The target is a glyoxalase from Bacteroidota, possibly a single domain of it.

Target sequence: MRPEIITQPSESVLESFQNQTLRPILKQQNELLLAIFRQYVSVRKGAFYKLSETEQLEYISHSVKRDMKFKHYLEGIIAGHFTLEEYQLFLENEEELTKRLINLLVQRLQSQLRLLTK

Starting minibinder: MKNYSLSEVLKFLDEKLDEVEDSDDDEEMEKIIEQVRVFKKSVPDETKRIIVENAIDMLEDRLEEKKKARQ

Predicted structure:
């Protein structure tokens, strides 16, 4: 007797995509992402560099989450690395996977604060 | 003059970003942006003033985008 198939929660699908698609792309693009953030700060007159460490973390989170042009720019860069199948899977859960991507971007930049500071 | 924390500055800016995003009235959006310009003058810290200036630029760009979308 084979067991009945149990419906998997949407959280498992989101976690799988995050670990199999999003994290590998972010790791592969890490140097580009650092360069992009440095340019973002440079265009904005370098205020980031004059902030305390705690304020720098706030600045990163705010920039990625609330500067909509920057947010969409980063989303596009990452999505450009999807295969067609990955893009189709992304669209099936677009709202939740976008939230995960944005949080991963913030965490990745924040964890490398020392590489971002002069 | 109050020494605003970055969190306080960003909270104010986020409220105004939301207000401009939610508006379709050009005159109303101009008044919201003017509130941010007034707020900038009340921020004594030069670094935080630069951050407010950048947000003003962002809001002005958004207003122009919304105007063009209605043409």

All structures and effects described here are predicted rather than measured, and real binding may differ.

In the first step, the binder is altered by mutating leucine 6 to valine, leucine 10 to glutamine and isoleucine 51 to phenylalanine. Its predicted grip on the target is greatly loosened. In the starting design, Leu6 on the first helix rests against target Leu51 and Glu55, and Leu10 against target His62. From the third helix, binder Ile51 meets target Ala47, Leu51 and Tyr59. The variant cannot be placed reliably, so it is only an inference that reshaping these side chains, and making one polar, spoils a hydrophobic fit. The starting design is kept.

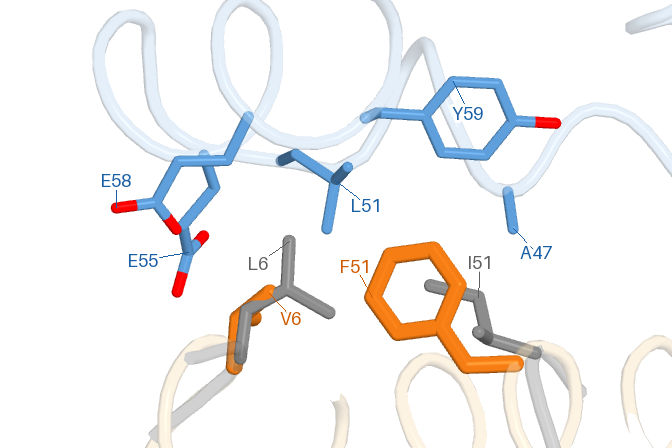
Isoleucine 51 to phenylalanine and leucine 6 to valine, with old side chains gray, new ones orange, and target residues including Leu51, Glu55 and Tyr59 blue. Here and below, any dashes link polar atoms that lie close in one sampled model; some don't hold up in repeat predictions, and the text doesn't count them.

Computed for serine 7 to arginine with aspartate 61 to tryptophan: much weaker binding. Binder Ser7 hydrogen-bonds to target Glu58, which the longer arginine only grazes despite its complementary charge. Binder Trp61 lies against target Lys69 but cannot replace the aspartate's salt bridge, and binder Glu65 loses its bridge to that lysine too. The lost polar pairings probably account for the decline, and neither mutation is kept.

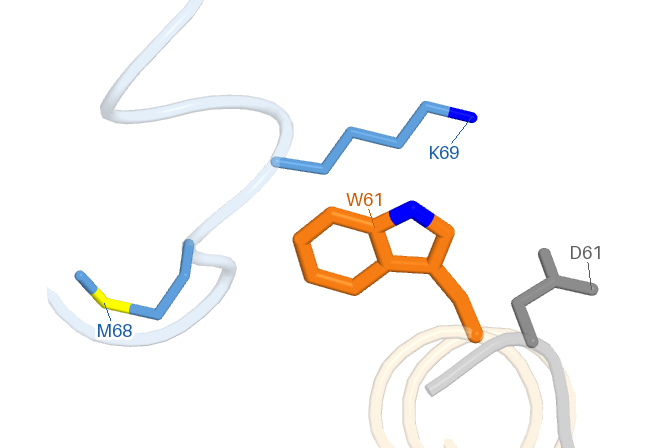
Aspartate 61 to tryptophan, beside target Met68 and Lys69.

Swapped into the best design so far, leucine 6 to lysine and asparagine 54 to tyrosine severely impair predicted binding. Lysine puts a charge where binder Leu6 covers target Leu51, while tyrosine replaces the small amide that hydrogen-bonds to the backbone of target Arg44. Either could be costly, but there is no dependable bound structure to examine. Both are dropped.

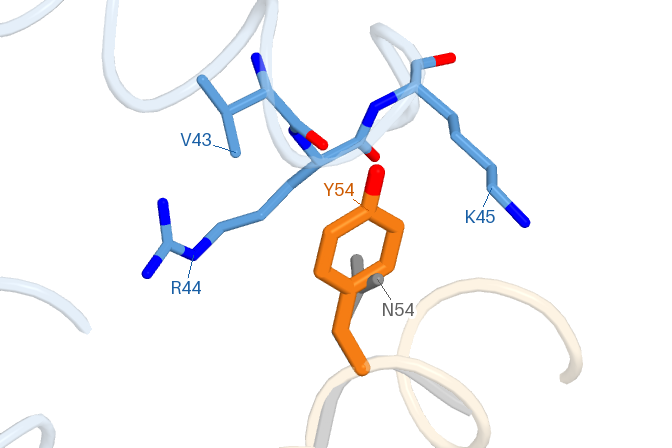
Asparagine 54 to tyrosine, overlaid on the earlier design's pose near target Val43, Arg44 and Lys45.

There is reason to expect that leucine 10 to glutamate with lysine 48 to arginine makes binding weaker. Binder Arg48 preserves the salt bridge to target Glu55. Binder Glu10 still touches target His62, but brings its negative charge close to target Glu58, and binder Ile51 loses contact with target Leu51. Repulsion between the glutamates is a plausible cause, though the mutations are not tested separately. The starting design stands.

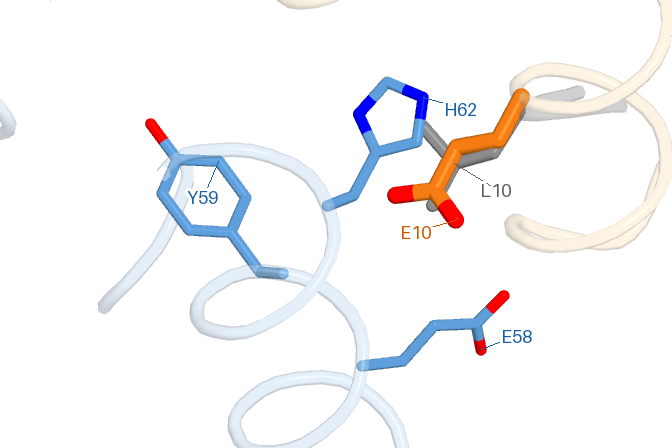
Leucine 10 to glutamate, with target Glu58, Tyr59 and His62.

If isoleucine 51 to leucine and methionine 58 to lysine are introduced, binding is predicted to weaken sharply. Binder Lys58 turns a packing contact with target Asp67 into a salt bridge. However, the new leucine reaches only target Ala47, giving up target Leu51 and Tyr59. Binder Leu6 also leaves target Leu51, and the bridges from binder Asp18 to target Arg66 and binder Asp61 to target Lys69 disappear. Leucine and isoleucine differ only in branching, which suggests that shape matters here as well as hydrophobicity. The pair is discarded.

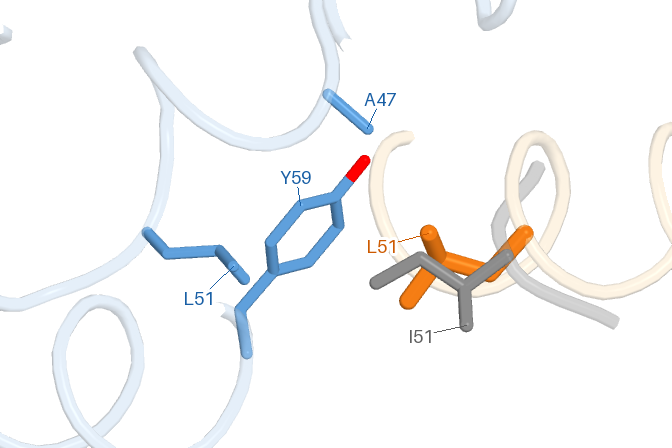
Isoleucine 51 to leucine, facing target Ala47, Leu51 and Tyr59.

The variant with leucine 6 to lysine and aspartate 14 to glutamine is modelled to engage the target far less strongly than the best design so far. Binder Asp14 hydrogen-bonds to target His62 and forms a salt bridge with target Arg66, a charge pairing that neutral glutamine cannot supply. Binder Lys6 again replaces a hydrophobic contact with a charged side chain. The prediction settles on no trustworthy arrangement, and the starting design remains.

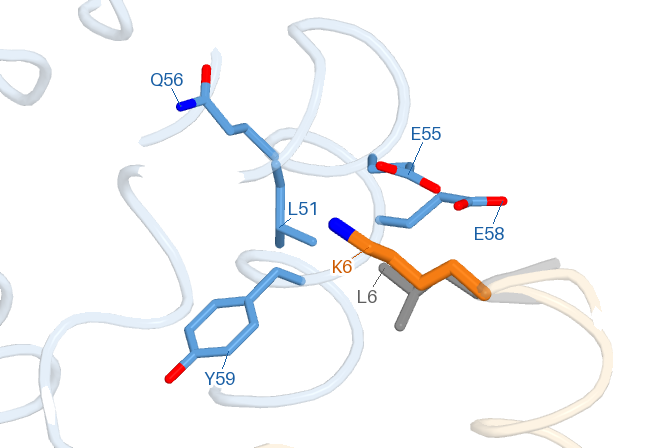
Leucine 6 to lysine, superimposed on the earlier pose beside target Leu51, Glu55 and Tyr59.

The binder is next altered by mutating leucine 6 to phenylalanine, serine 7 to alanine and lysine 48 to glutamate. Its computed grip becomes much looser. Alanine lacks the hydroxyl that bonds to target Glu58, glutamate reverses the charge that pairs with target Glu55, and phenylalanine may crowd target Leu51. These readings rest on the old contacts, since the variant's position is uncertain. None of the mutations goes forward.

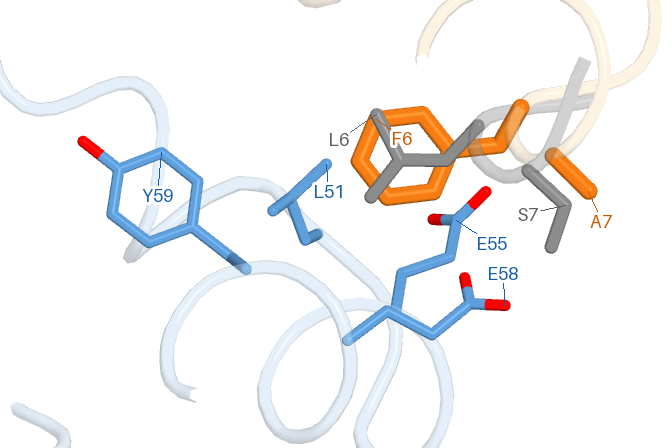
Leucine 6 to phenylalanine and serine 7 to alanine, laid onto the earlier pose near target Leu51, Glu55 and Glu58.

Computed for isoleucine 51 to asparagine with glutamate 53 to aspartate: far weaker binding. Binder Glu53 has no lasting contact with the target, so suspicion falls on Asn51, a polar amide that seems poorly suited to the patch of target Ala47, Leu51 and Tyr59. No convincing complex emerges to confirm this, and the variant is set aside.

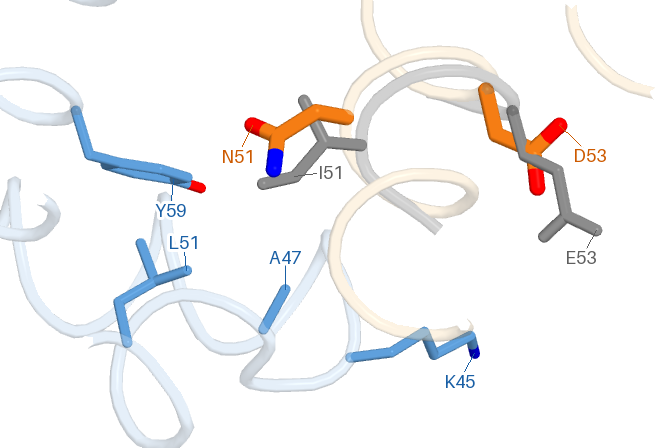
Isoleucine 51 to asparagine and glutamate 53 to aspartate, with target Lys45, Ala47, Leu51 and Tyr59.

Swapped into the best design so far, serine 7 to asparagine and glutamate 53 to threonine greatly impair modelled binding. The variant has no well-defined placement. Asparagine may fail to reproduce the serine's hydrogen bond to target Glu58, and threonine is less favorable in a helix than glutamate, but the contacts do not explain so large a loss. The starting design is retained.

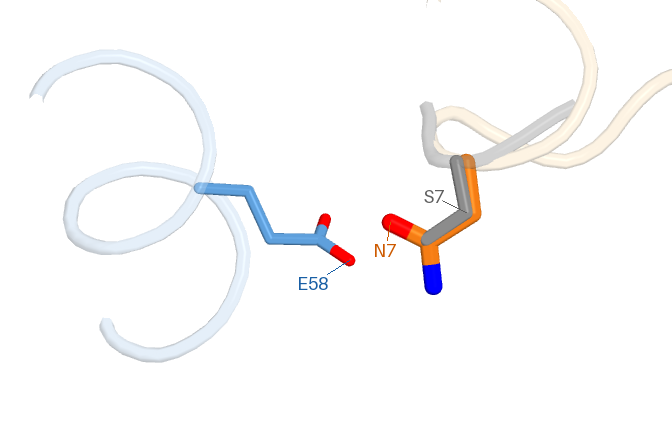
Serine 7 to asparagine, overlaid on the earlier pose next to target Glu58.

There is reason to expect that leucine 10 to tyrosine, valine 20 to leucine and asparagine 54 to aspartate together make binding stronger. Where binder Leu10 meets only target His62, Tyr10 spreads across target Glu58, Tyr59 and His62. Its broad, uncharged ring plausibly covers this partly aromatic surface without the repulsion suspected for glutamate. Binder Asp54 stays against target Arg44, losing the backbone hydrogen bond but offering an opposite charge, although no salt bridge appears. Binder position 20 makes no stable contact before or after. The tyrosine is the most visible gain, but the credit cannot be divided. All three mutations enter the best design so far.

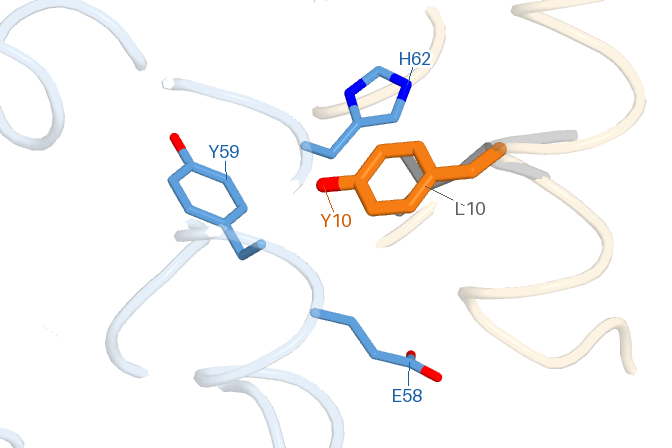
Leucine 10 to tyrosine, with target Glu58, Tyr59 and His62.

If leucine 6 to tyrosine, leucine 17 to tyrosine and threonine 47 to arginine are introduced into this new design, binding is expected to weaken greatly. Binder Thr47 nestles against target Ala47, Lys50 and Leu51, where arginine would add bulk and a positive charge near the lysine. Binder Tyr6 could crowd the same region, while Leu17 only brushes target Arg66 to begin with. Without a reliable complex, crowding remains a guess. The mutations are dropped.

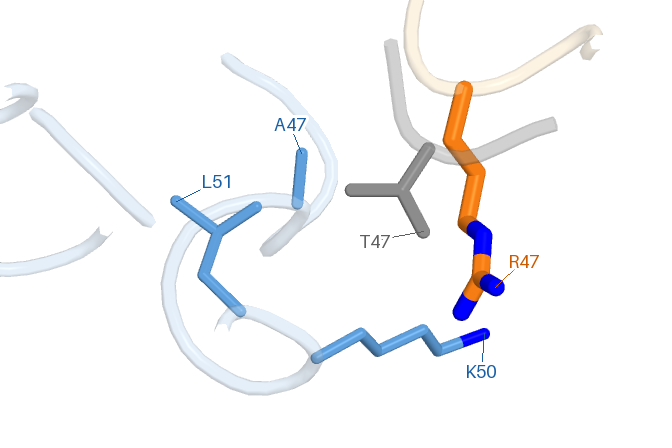
Threonine 47 to arginine, beside target Ala47, Lys50 and Leu51.

The variant with leucine 6 to methionine, isoleucine 51 to methionine and aspartate 54 to tyrosine is predicted to engage the target much less strongly than the best design so far. Binder Met6 adds contact with target Tyr59, and binder Tyr54 with target Lys45. Yet binder Met51 holds only target Tyr59, releasing Ala47 and Leu51. Binder Ile50 also leaves target Ala47, and binder Asp18 loses its bridge to target Arg66. The added contacts apparently do not compensate for these losses, and the variant is not kept.

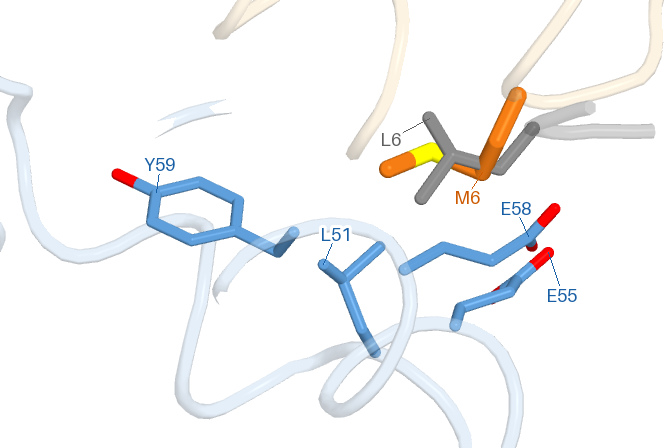
Leucine 6 to methionine, among target Leu51, Glu55, Glu58 and Tyr59.

In the next step, the binder is altered by mutating leucine 6 to lysine, tyrosine 10 to alanine and isoleucine 51 to lysine. Its predicted hold is greatly loosened. Alanine removes the ring lying across target Glu58, Tyr59 and His62, and the lysines would bring charge to the nonpolar surface around target Leu51. Much of the hydrophobic center is presumably lost, and no credible binding position is found. The best design so far is unchanged.

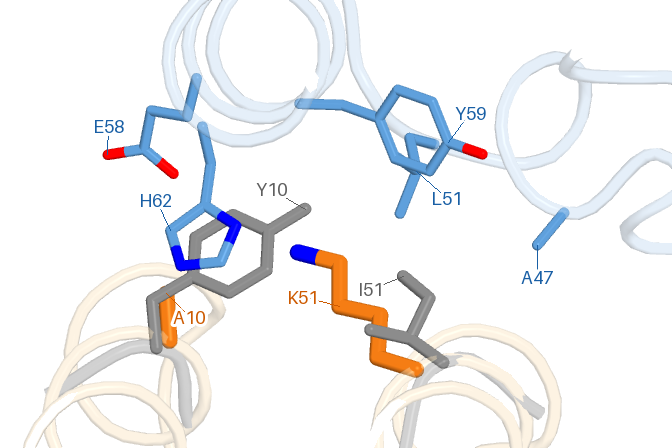
Isoleucine 51 to lysine and tyrosine 10 to alanine, superimposed on the earlier pose with target Ala47, Leu51, Tyr59 and His62.

Computed for serine 7 to glutamate, leucine 17 to isoleucine and aspartate 18 to leucine: weaker binding. Binder Ser7 only skims target Glu58 in the current design. Its replacement gains a backbone hydrogen bond to that residue but also puts like charges together. Binder Ile17 and Leu18 make no persistent contact, so the bridge from position 18 to target Arg66 is gone. Binder Leu6 and Ile51 both slip off target Leu51 as well. Poorer charge matching and packing may each contribute, and the mutations are discarded.

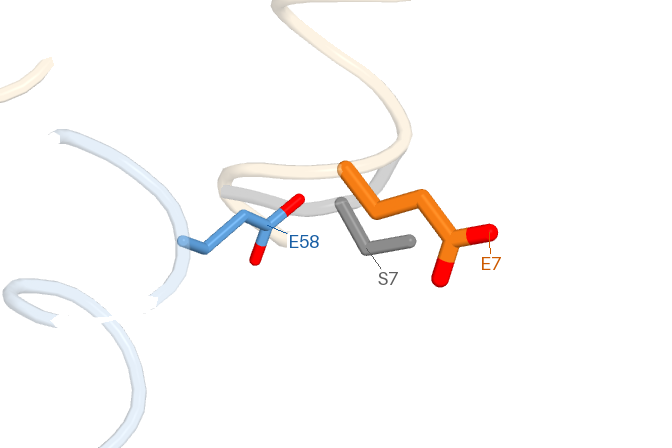
Serine 7 to glutamate, next to target Glu58.

Swapped into the best design so far, valine 36 to threonine and arginine 62 to glutamine boost predicted binding. Neither binder position, on the second and third helices respectively, touches the target consistently before or after. Elsewhere, binder Leu17 now settles against target Arg66 and binder Asp61 against target Lys69. In exchange, binder Asp14 loses its packing on target Arg66, binder Ile51 leaves target Ala47, and binder Glu65 gives up its bridge to target Lys69. These mixed shifts do not clearly explain the gain, which may be indirect. Both mutations are carried forward.

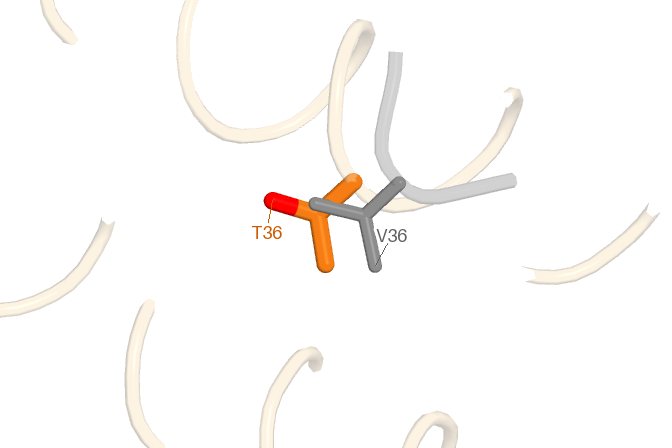
Valine 36 to threonine, with no target residue near enough to draw.

There is reason to expect that aspartate 25 to serine, lysine 31 to arginine and glutamate 60 to lysine make binding neither appreciably stronger nor weaker. They lie in a loop, the second helix and the third helix of the binder, all without sustained target contact. That probably explains why even a charge reversal is tolerated. They are not adopted.

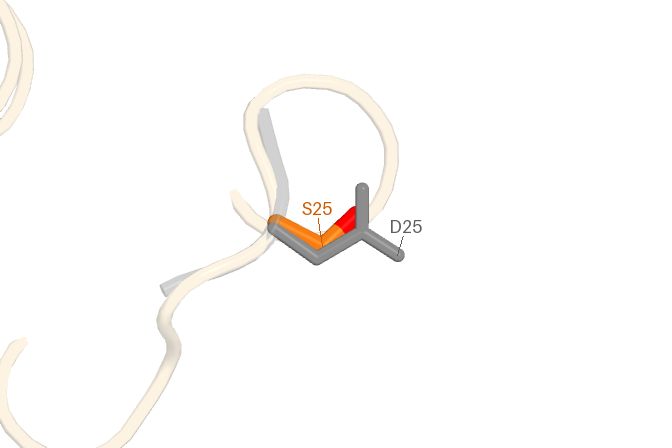
Aspartate 25 to serine, with no target residue close enough to show.

If aspartate 18 to glutamate and isoleucine 51 to proline are introduced, binding is predicted to fall steeply. Binder Glu18 keeps the charge but not the bridge to target Arg66. Binder Pro51 loses the packing on target Leu51 and Tyr59 and, lacking a backbone amide hydrogen, may distort the third helix. Binder Leu17, Met58 and Asp61 also stop packing against target Arg66, Asp67 and Lys69, respectively. A new salt bridge from binder Asp54 to target Arg44 is apparently too little to offset this, and the pair is rejected.

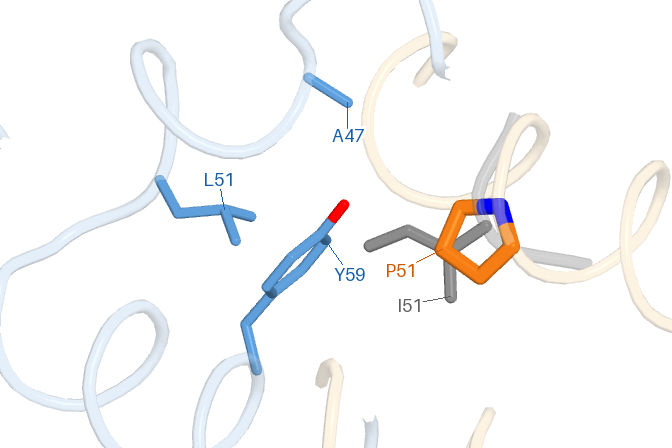
Isoleucine 51 to proline, facing target Ala47, Leu51 and Tyr59.

The variant with serine 5 to threonine and lysine 68 to arginine is computed to engage the target about as strongly as the best design so far. Both mutations are conservative, one in a binder loop and one late in the third helix, and neither site has a steady partner on the target. The design stays as it is.

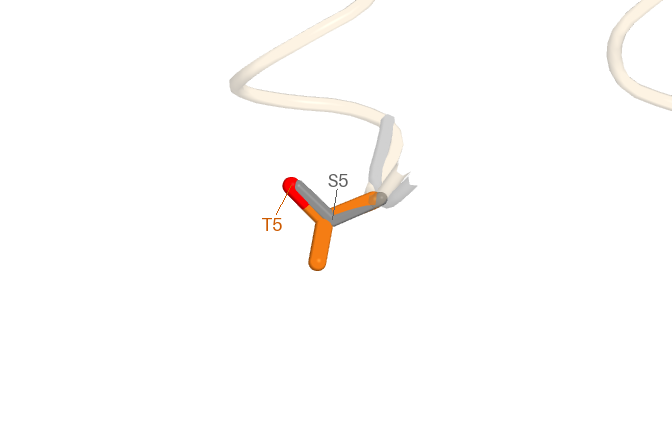
Serine 5 to threonine, with no target residue within drawing range.

The binder is altered by mutating serine 5 to threonine and glutamate 65 to alanine. Its expected grip stays about as it was. Binder position 5 again makes no stable contact. Binder Glu65 pairs with target Lys69 in the starting design, but that bridge is already absent here, so alanine presumably has little to take away. Neither mutation is retained.

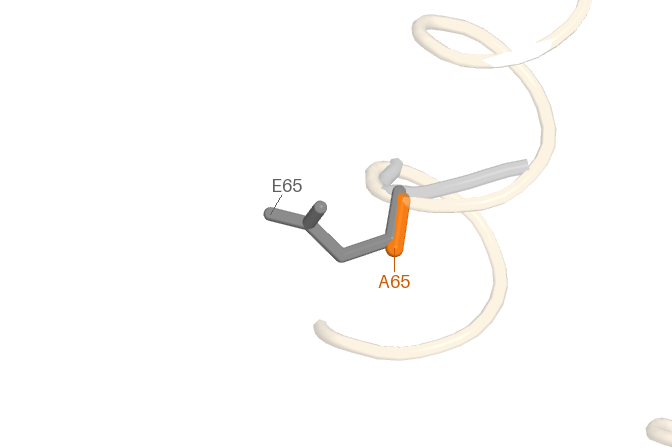
Glutamate 65 to alanine, with no target residue near enough to appear.

The best design overall carries leucine 10 to tyrosine, valine 20 to leucine, valine 36 to threonine, asparagine 54 to aspartate and arginine 62 to glutamine. It is predicted to bind far better than the starting design, and its interface is modelled with confidence.

Final sequence: MKNYSLSEVYKFLDEKLDELEDSDDDEEMEKIIEQTRVFKKSVPDETKRIIVEDAIDMLEDQLEEKKKARQ

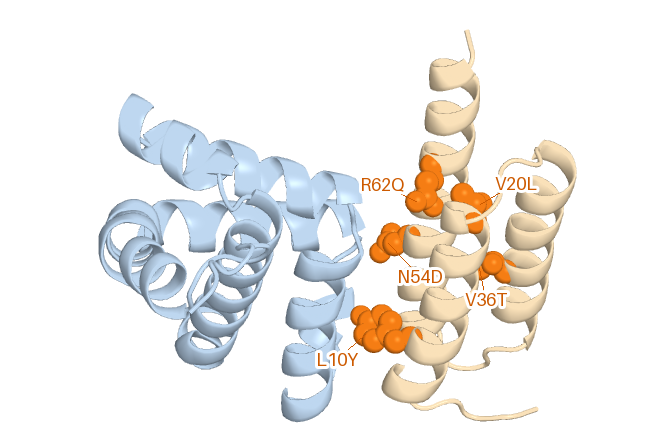
The whole final complex, with the target pale blue, the binder pale orange, and side chains that differ from the start as orange spheres.

The predictions favor a binder that covers target Ala47, Leu51 and Tyr59 with closely fitting, uncharged side chains. Binder Leu6, Thr47, Ile50 and Ile51 do this here. Every variant that changes position 6 or 51 fares far worse, even with another hydrophobic residue, although each also carries other mutations. At binder position 10, the favored design has an aromatic ring spanning target Glu58, Tyr59 and His62.

Around that center, the predictions favor complementary charges: a basic residue at binder position 48 for target Glu55, aspartates at binder positions 14 and 18 for target Arg66, and an acid at binder position 61 for target Lys69. Binder Asp14 also hydrogen-bonds to target His62, while binder Leu17, Asp54 and Met58 rest against target Arg66, Arg44 and Asp67, respectively.

With the same caution about combined mutations, the predictions argue against charged or polar replacements for binder Leu6 and Ile51, proline at position 51, acids close to target Glu58, and bulky residues at binder positions 47, 54 and 61. Binder Ser7 is best left alone. Positions outside the interface are often tolerant, but they can still shift predicted binding, and Thr36 and Gln62 are worth keeping together in the binder.